Side-chain replacements in a nanobody designed against a LysR family regulator

The target was a LysR family transcriptional regulator from Gammaproteobacteria: MKTDLNDLYYFVKVVQHGGFASASREIDIPKSKLSRRILLLEERLGVRLINRNTRQFDVTELGREYYHQCQNMILGAEAAQQVIERNQAEPCGAV

The starting nanobody, numbered sequentially along its chain, was: QVQLQESGGGLVQAGGSLRLSCAASGNISSNIPMGWYRQAPGKEREFVAAIFGGGSTSYADSVKGRFTISRDNAKNTVYLQMNSLKPEDTAVYYCASDFGKYWGQGTQVTVSS

Modelled complex:
Amino acid sequence: MKTDLNDLYYFVKVVQHGGFASASREIDIPKSKLSRRILLLEERLGVRLINRNTRQFDVTELGREYYHQCQNMILGAEAAQQVIERNQAEPCGAV
Amino acid sequence: QVQLQESGGGLVQAGGSLRLSCAASGNISSNIPMGWYRQAPGKEREFVAAIFGGGSTSYADSVKGRFTISRDNAKNTVYLQMNSLKPEDTAVYYCASDFGKYWGQGTQVTVSS
């Protein structure tokens, strides 16, 4: 798959923080870029992930499930980074 | 699986306050959004408030300025502080997790004039 993994990260942050404005503040990416990248992601997938016609921030049913899988990907990336950091902190480079 | 249990409902006079609690159990993280909804007799369930990762919050217009949602991650508990209560706030209040994937049983709030 040639999906830009940064778009999945942007989607996770928008859902996690409950909106484009709050995500923009959290990860210091312009709100317009977050909106554009996620719209392009939805077009590429052929589905809507975010409900844009509700007053409160909400996701579609597919958006909720997609968020959980994307969140697992982010956790995996963080765990991989921790392997490197733990190895660098040990007196002997075991494993 | 997530299990949600509300508490803190009851009868209160108009202008009074209540604090609702929602204890969450199971595999829940601070990244999962939590929220409160309510349903008055003969009406559809409506959004009240939500809290997201990092502490971002959202409120229905009808409760903004009177209600405050908060989360204690150490206790896996979400609170709804309800001030300046009105008879129109009378409803069963439900805790919800993950955009409505998980729901609690509800707690009755009755505001008398």
């Amino acid at each position: 798959m040639k999906t830009d993994l940064n778009d999945l990260y942007y989607f996770v942050k928008v859902v996690q923080h409950g909106g484009f404005a709050s995500a923009s503040r959290e990860i210091d990416i312009p709100k317009s870029k977050l909106s554009r990248r996620i719209l392009l992601l939805e077009e590429r997938l052929g589905v809507r992930l975010i409900n844009r016609n509700t007053r409160q921030f909400d996701v579609t049913e597919l958006g909720r499930e997609y968020y959980h899988q994307c969140q697992n990907m982010i956790l995996g990336a963080e765990a991989a980074q921790q392997v490197i950091e733990r190895n660098q902190a040990e007196p002997c480079g075991a494993v | 699986q997530v299990q949600l249990q509300e508490s803190g409902g009851g009868l209160v006079q108009a202008g009074g306050s209540l604090r609702l609690s929602c204890a969450a159990s199971g595999n829940i993280s601070s990244n999962i959004p939590m929220g409160w909804y309510r349903q008055a007799p003969g009406k559809e369930r409506e959004f009240v408030a939500a809290i997201f990762g990092g502490g971002s919050t959202s409120y229905a217009d009808s409760v903004k300025g009177r209600f405050t949602i908060s989360r204690d991650n150490a206790k896996n508990t979400v609170y709804l502080q309800m001030n300046s209560l009105k008879p129109e706030d009378t409803a069963v209040y439900y805790c919800a997790s993950d955009f409505g994937k998980y729901w609690g049983q509800g707690t009755q709030v009755t505001v008398s004039s």

Every structure and effect described here was computed with a predictive model, and none was measured.

The first step was D98Q, in the binder's CDR3, where the aspartate only grazed target H68. With D98Q, predicted affinity fell relative to the starting design, which served as the reference. The variant could not be placed reliably on the target. It had lost a negative charge and gained length, but so faint an original contact did not explain the result.

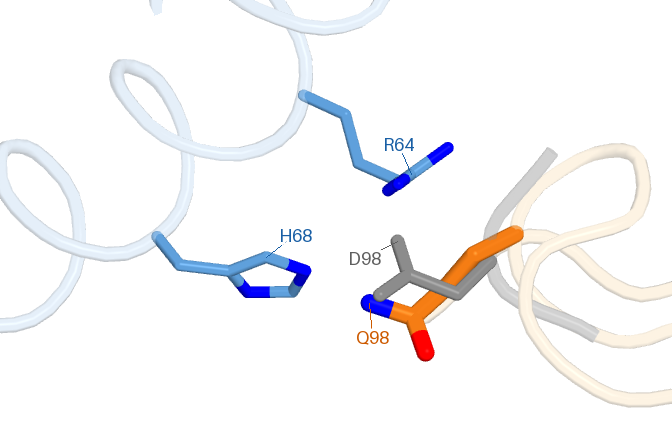
D98Q laid onto the earlier pose near target R64 and H68, with the old side chain gray, the new one orange and target residues blue. These views use one predicted model apiece and draw its polar contacts as dashes; only those that persist from model to model count as bonds in the text.

Next came G54D+K101Y. Binder G54, in CDR2, brushed target H17, while K101, in CDR3, had no consistent partner. The pair left the binder's predicted hold much looser, and no trustworthy pose emerged. Glycine allows backbone shapes that other residues resist, so replacing it may have strained CDR2, although the tyrosine could equally have been responsible.

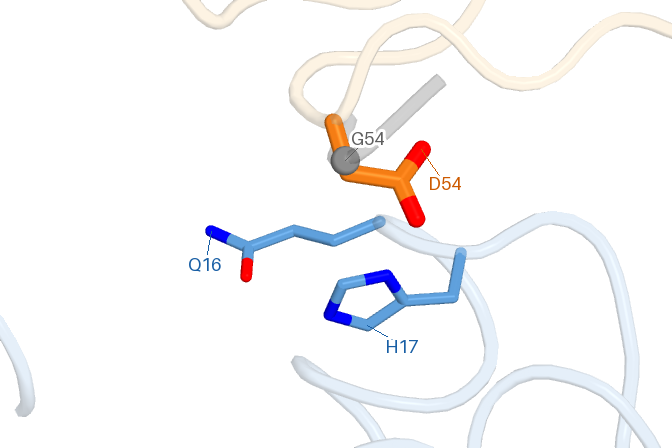
G54D beside target Q16 and H17.

G53Q replaced the neighboring CDR2 glycine, whose backbone formed a hydrogen bond with the backbone of target Q16. This variant was predicted to bind far worse, and its position was uncertain. A long, polar side chain may have been hard to accommodate where the two backbones met. The starting design remained the reference.

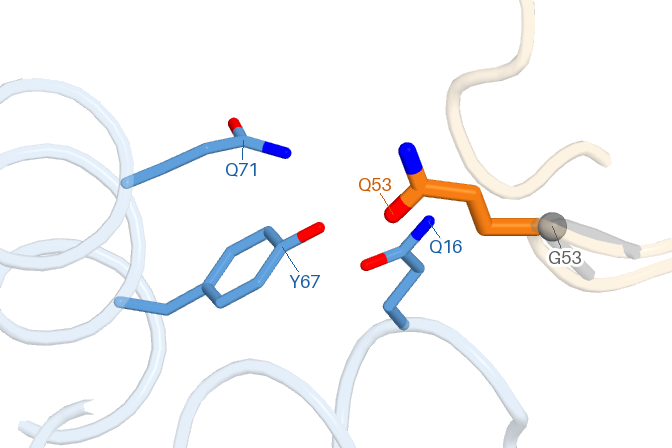
G53Q laid onto the earlier pose, with target Q16, Y67 and Q71.

F99Y added a hydroxyl to a CDR3 ring that lay against target V15, V59 and R64. The variant was expected to associate less readily than the reference, and it had no dependable pose. Two valines and the hydrocarbon stem of an arginine offer a largely nonpolar surface, where a hydroxyl might lose its water without finding a new partner.

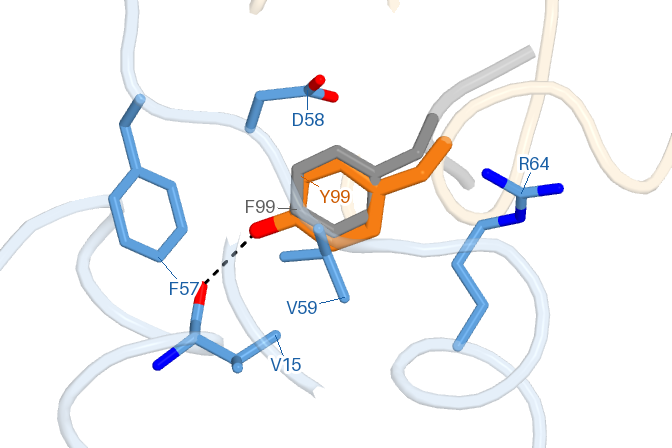
F99Y among target V15, F57, D58, V59 and R64.

F52Y+S56N changed two CDR2 residues. Binder F52 rested on target Q16, H17, G18 and F57, and binder S56 just reached H17. Swapped into the reference, the pair boosted predicted binding and was carried forward. Y52 kept all the ring's contacts, while N56 formed hydrogen bonds to target S22 and the backbone of H17. Asparagine reaches farther than serine and can both donate and accept hydrogen bonds, which plausibly helped, though neither replacement was tested alone.

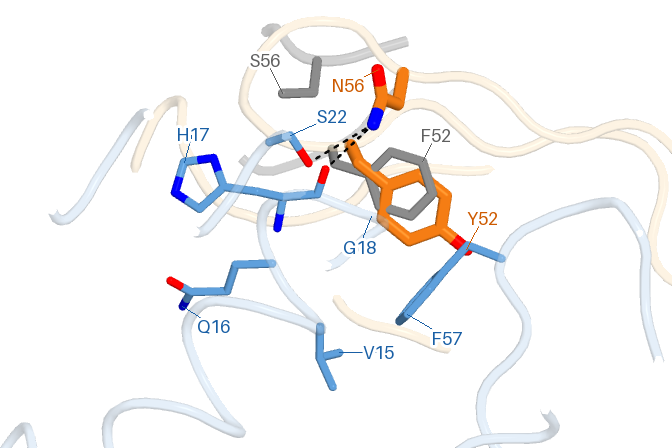
F52Y+S56N with target V15, Q16, H17, G18, S22 and F57.

In P33I+S58T, the binder's CDR1 proline leaned on target Q16, and its CDR2 serine on target Q56. With these replacements, predicted affinity rose, and the variant became the reference. I33 spanned target V15, Q16 and Y67, while T58 stayed on Q56. Binder G54 gained a backbone hydrogen bond to target H17 and F99 gained contact with V59, while binder D98 lost its interactions with Y67 and Q71. Wider nonpolar coverage by isoleucine was a likely benefit, but the threonine may have contributed.

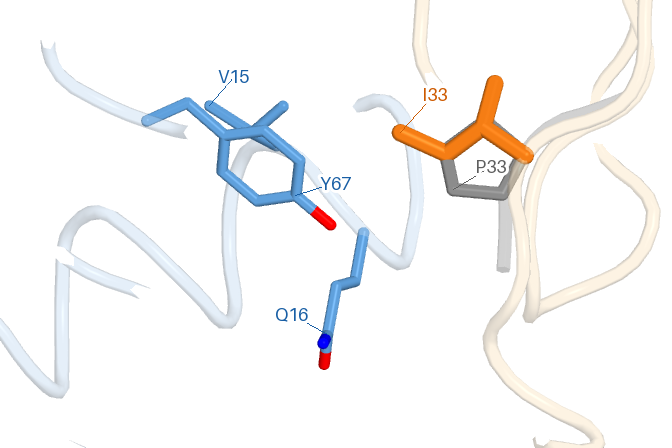
P33I beside target V15, Q16 and Y67.

G54D+Y59R altered two CDR2 residues that made hydrogen bonds through their backbones, G54 to target H17 and Y59 to target Q56. The replacements left the predicted hold far looser. D54 touched target H17, hydrogen-bonded to S22 and formed a salt bridge with R25, but R59 made no lasting contact. Binder Y52 left target Q16 and H17 and reached V59, and T58 left Q56. The new salt bridge apparently could not offset this wider disturbance, whichever replacement caused it.

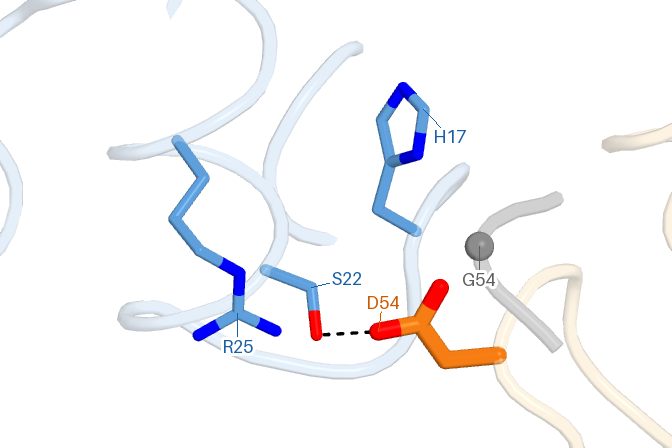
G54D with target H17, S22 and R25.

T58G+F99L trimmed two binder side chains: T58, on target Q56, and F99, then covering V15, V59, R64 and Y67. This variant was predicted to bind much worse. G58 only skimmed target Q56 and F57. L99 kept R64 and Y67 and made a backbone hydrogen bond to H68, but lost both valines. Binder N31 and Y52 also lost target Q16, and Y52 lost H17. Thinner packing at either replaced position could have let the binder shift.

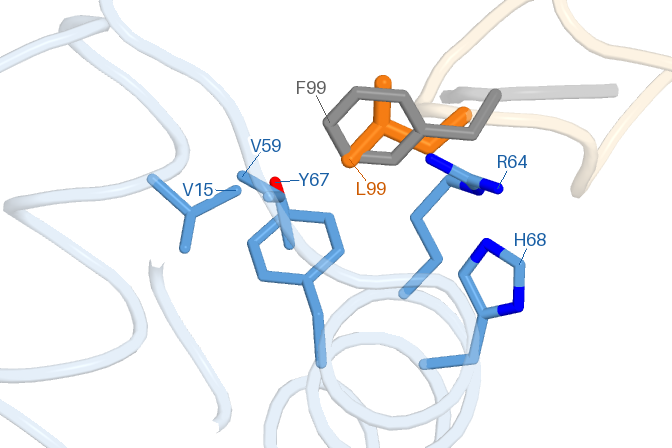
F99L among target V15, V59, R64, Y67 and H68.

K101S shortened a CDR3 lysine that lightly touched target H68 and Q71. The variant was expected to associate less readily than the reference and was set aside. S101 retained only a faint contact with target H68, and binder G54 lost its hydrogen bond to H17. Lysine's reach or charge may have mattered, but these slight contacts gave no clear explanation.

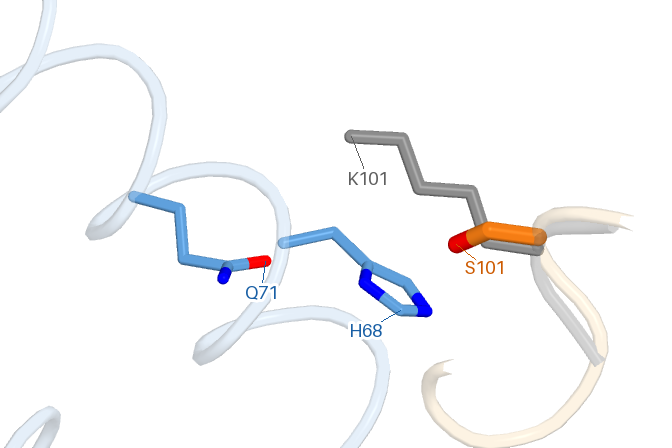
K101S near target H68 and Q71.

N31S+G54T followed. Binder N31, in CDR1, sat against target Q16, and the backbone of G54 bonded to H17. Introduced into the reference, the pair impaired predicted binding. S31 still touched target Q16, while T54 hydrogen-bonded to the H17 backbone and contacted H17, S22 and E26. Binder D98 regained target Y67 and Q71. These added contacts did not explain the decline, though losing glycine's backbone freedom was again a possible cost.

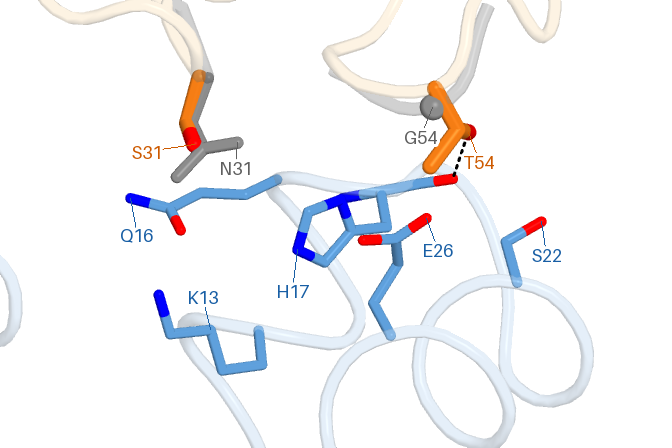
N31S+G54T with target K13, Q16, H17, S22 and E26.

N31L+K101N replaced the binder asparagine on target Q16 and the lysine near target H68 and Q71. With this pair, predicted affinity fell. L31 stayed on target Q16, and N101 merely brushed H68. The resemblance to K101S suggested that losing the lysine contributed, although a nonpolar leucine beside a polar glutamine might also have been unfavorable.

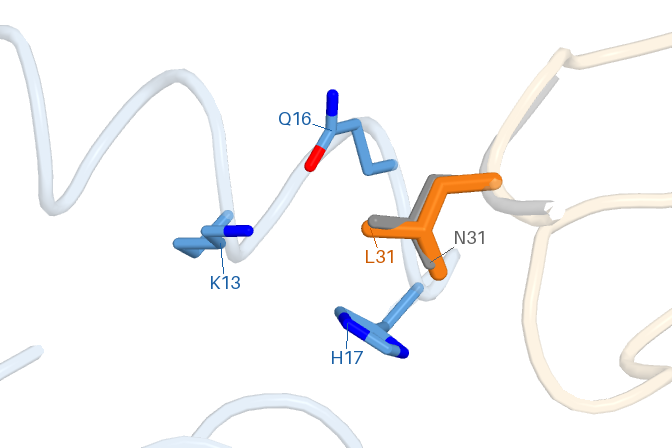
N31L near target K13, Q16 and H17.

Y59P replaced the binder tyrosine whose backbone bonded to target Q56. It left the predicted hold much looser. P59 had no stable contact, and binder Y52 lost target Q16 and H17, despite a new hydrogen bond from N31 to H17 and a rearranged one from G54. Proline restricts the backbone and lacks an amide hydrogen, but Y59R+G54D had lost the same Q56 bond and Y52 contacts. The tyrosine itself may therefore have helped position CDR2.

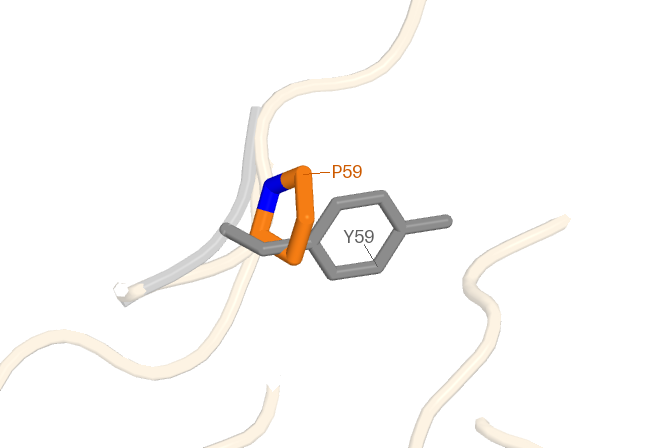
Y59P with the old binder laid onto the new pose and no target residue close enough to draw.

T58V+F99M returned to the binder threonine on target Q56 and the ring on V15, V59, R64 and Y67. This variant was predicted to bind worse. V58 kept target Q56, but M99 held only V59 and R64. Binder D98 gained hydrogen bonds to target Y67 and Q71, while N31 lost Q16 and G54 lost its bond to H17. Like leucine, methionine seemed to cover less than the flat ring, though removing the threonine hydroxyl could also have counted.

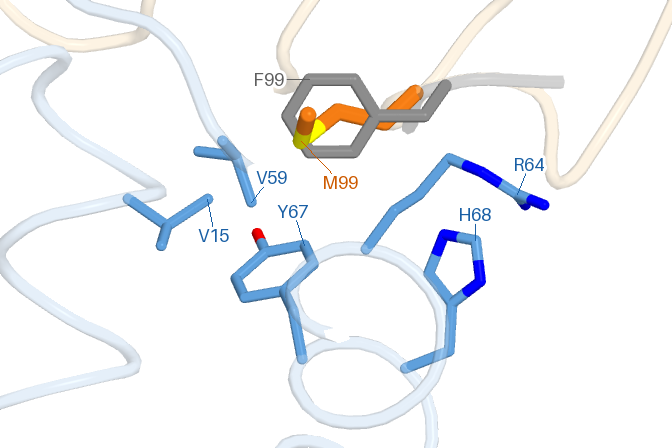
F99M among target V15, V59, R64, Y67 and H68.

I33M exchanged the branched CDR1 side chain on target V15, Q16 and Y67 for an unbranched one. The variant was expected to associate less readily than the reference. M33 made no persistent contact, and binder N31 lost target Q16, although D98 recovered Y67 and Q71. Both side chains are nonpolar, so isoleucine's compact shape probably suited this patch better than flexible methionine.

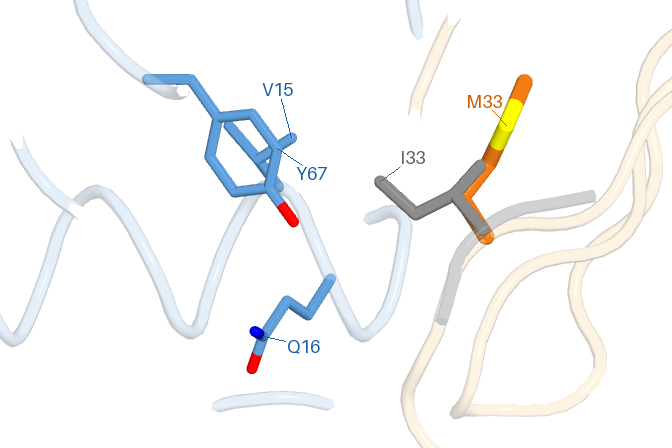
I33M near target V15, Q16 and Y67.

G53V put a small, branched side chain on the CDR2 residue whose backbone paired with target Q16. Swapped into the reference, it boosted predicted binding and was carried forward. V53 preserved that bond, nestled against target Q16 and H17, and added a backbone hydrogen bond to H17. Binder G54 gave up its own bond to H17, and D98 gained contact with Y67. Valine apparently filled a small space that the longer glutamine, tried on the starting design, had not suited.

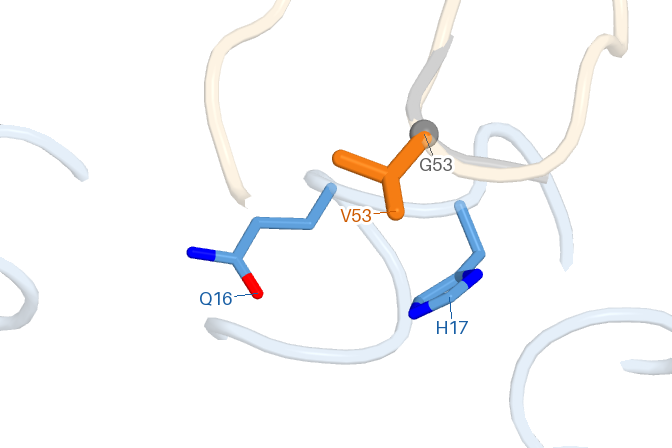
G53V beside target Q16 and H17.

Y52K+F99D put charges in place of two binder rings, Y52 on target Q16, H17, G18 and F57, and F99, now on V15, R64 and Y67. With this pair, predicted affinity fell steeply, and no credible pose was found. Although aspartate could in principle pair with target R64, losing two broad packing surfaces and bringing charges against nonpolar groups probably outweighed any such attraction.

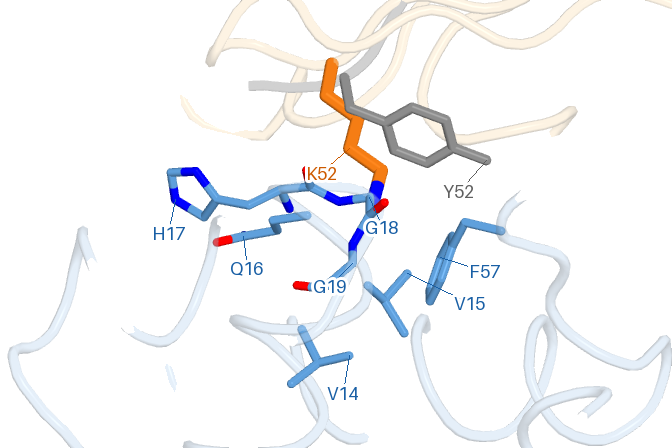
Y52K laid onto the earlier pose, with target V15, Q16, H17, G18 and F57 among the residues drawn.

I33V+V53F shrank the binder residue on target V15, Q16 and Y67 and enlarged the one on Q16 and H17. The pair left the predicted hold far looser. V33 reached only target Q16. F53 kept its backbone bond to Q16 and its contact with H17, but lost the packing against Q16 and the hydrogen bond to H17. Binder I32 took over from N31 on Q16. Too little bulk at 33, too much at 53, or both could have been responsible.

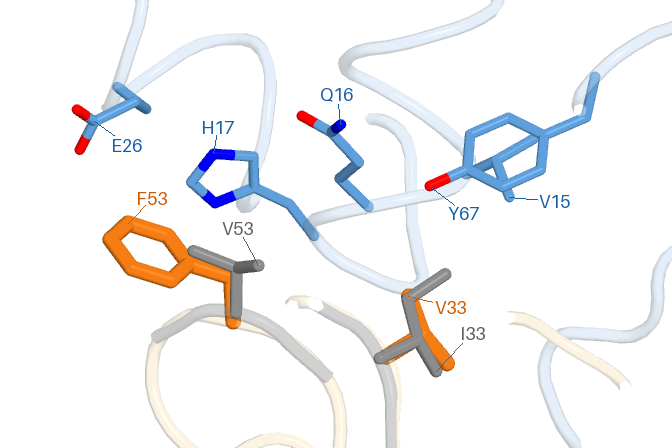
I33V+V53F with target V15, Q16, H17, E26 and Y67.

The best design overall carried P33I+F52Y+G53V+S56N+S58T. It was predicted to bind far better than the starting nanobody, with moderate confidence in its modelled interface.

Its sequence was: QVQLQESGGGLVQAGGSLRLSCAASGNISSNIIMGWYRQAPGKEREFVAAIYVGGNTTYADSVKGRFTISRDNAKNTVYLQMNSLKPEDTAVYYCASDFGKYWGQGTQVTVSS

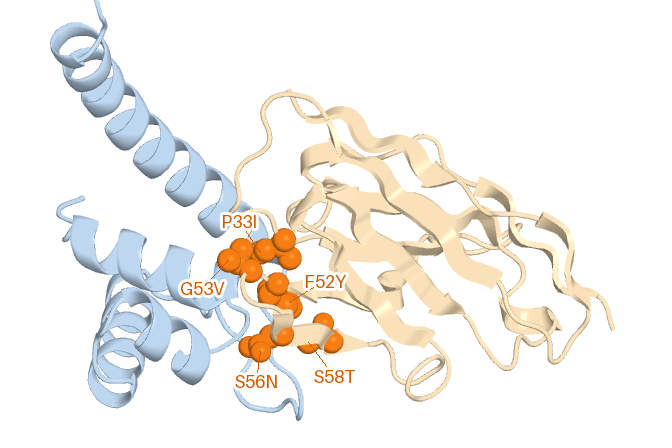
The final complex, with the target pale blue, the binder pale orange and side chains that differ from the start as orange spheres.

The predictions favored a binder that surrounded target V15 to G18 with closely fitting side chains. In CDR2, that meant an aromatic ring at 52, compact valine at 53 with its backbone bonded to target Q16 and H17, and asparagine at 56 reaching H17 and S22. Binder T58 and the backbone of Y59 held target Q56. Isoleucine at binder position 33 and phenylalanine at 99 covered target V15 and Y67, with the ring extending to R64. Keeping binder N31, G54, D98 and K101 was also favored, for less clear reasons.

The predictions disfavored glutamine at binder position 53, methionine at 33, a hydroxyl on the ring at 99 and proline at 59. Charges at 52 and 99, a bulky ring at 53 and side chains at 54 also fared poorly, though only in paired replacements. Extra hydrogen bonds or a salt bridge brought no predicted gain when the central packing was lost.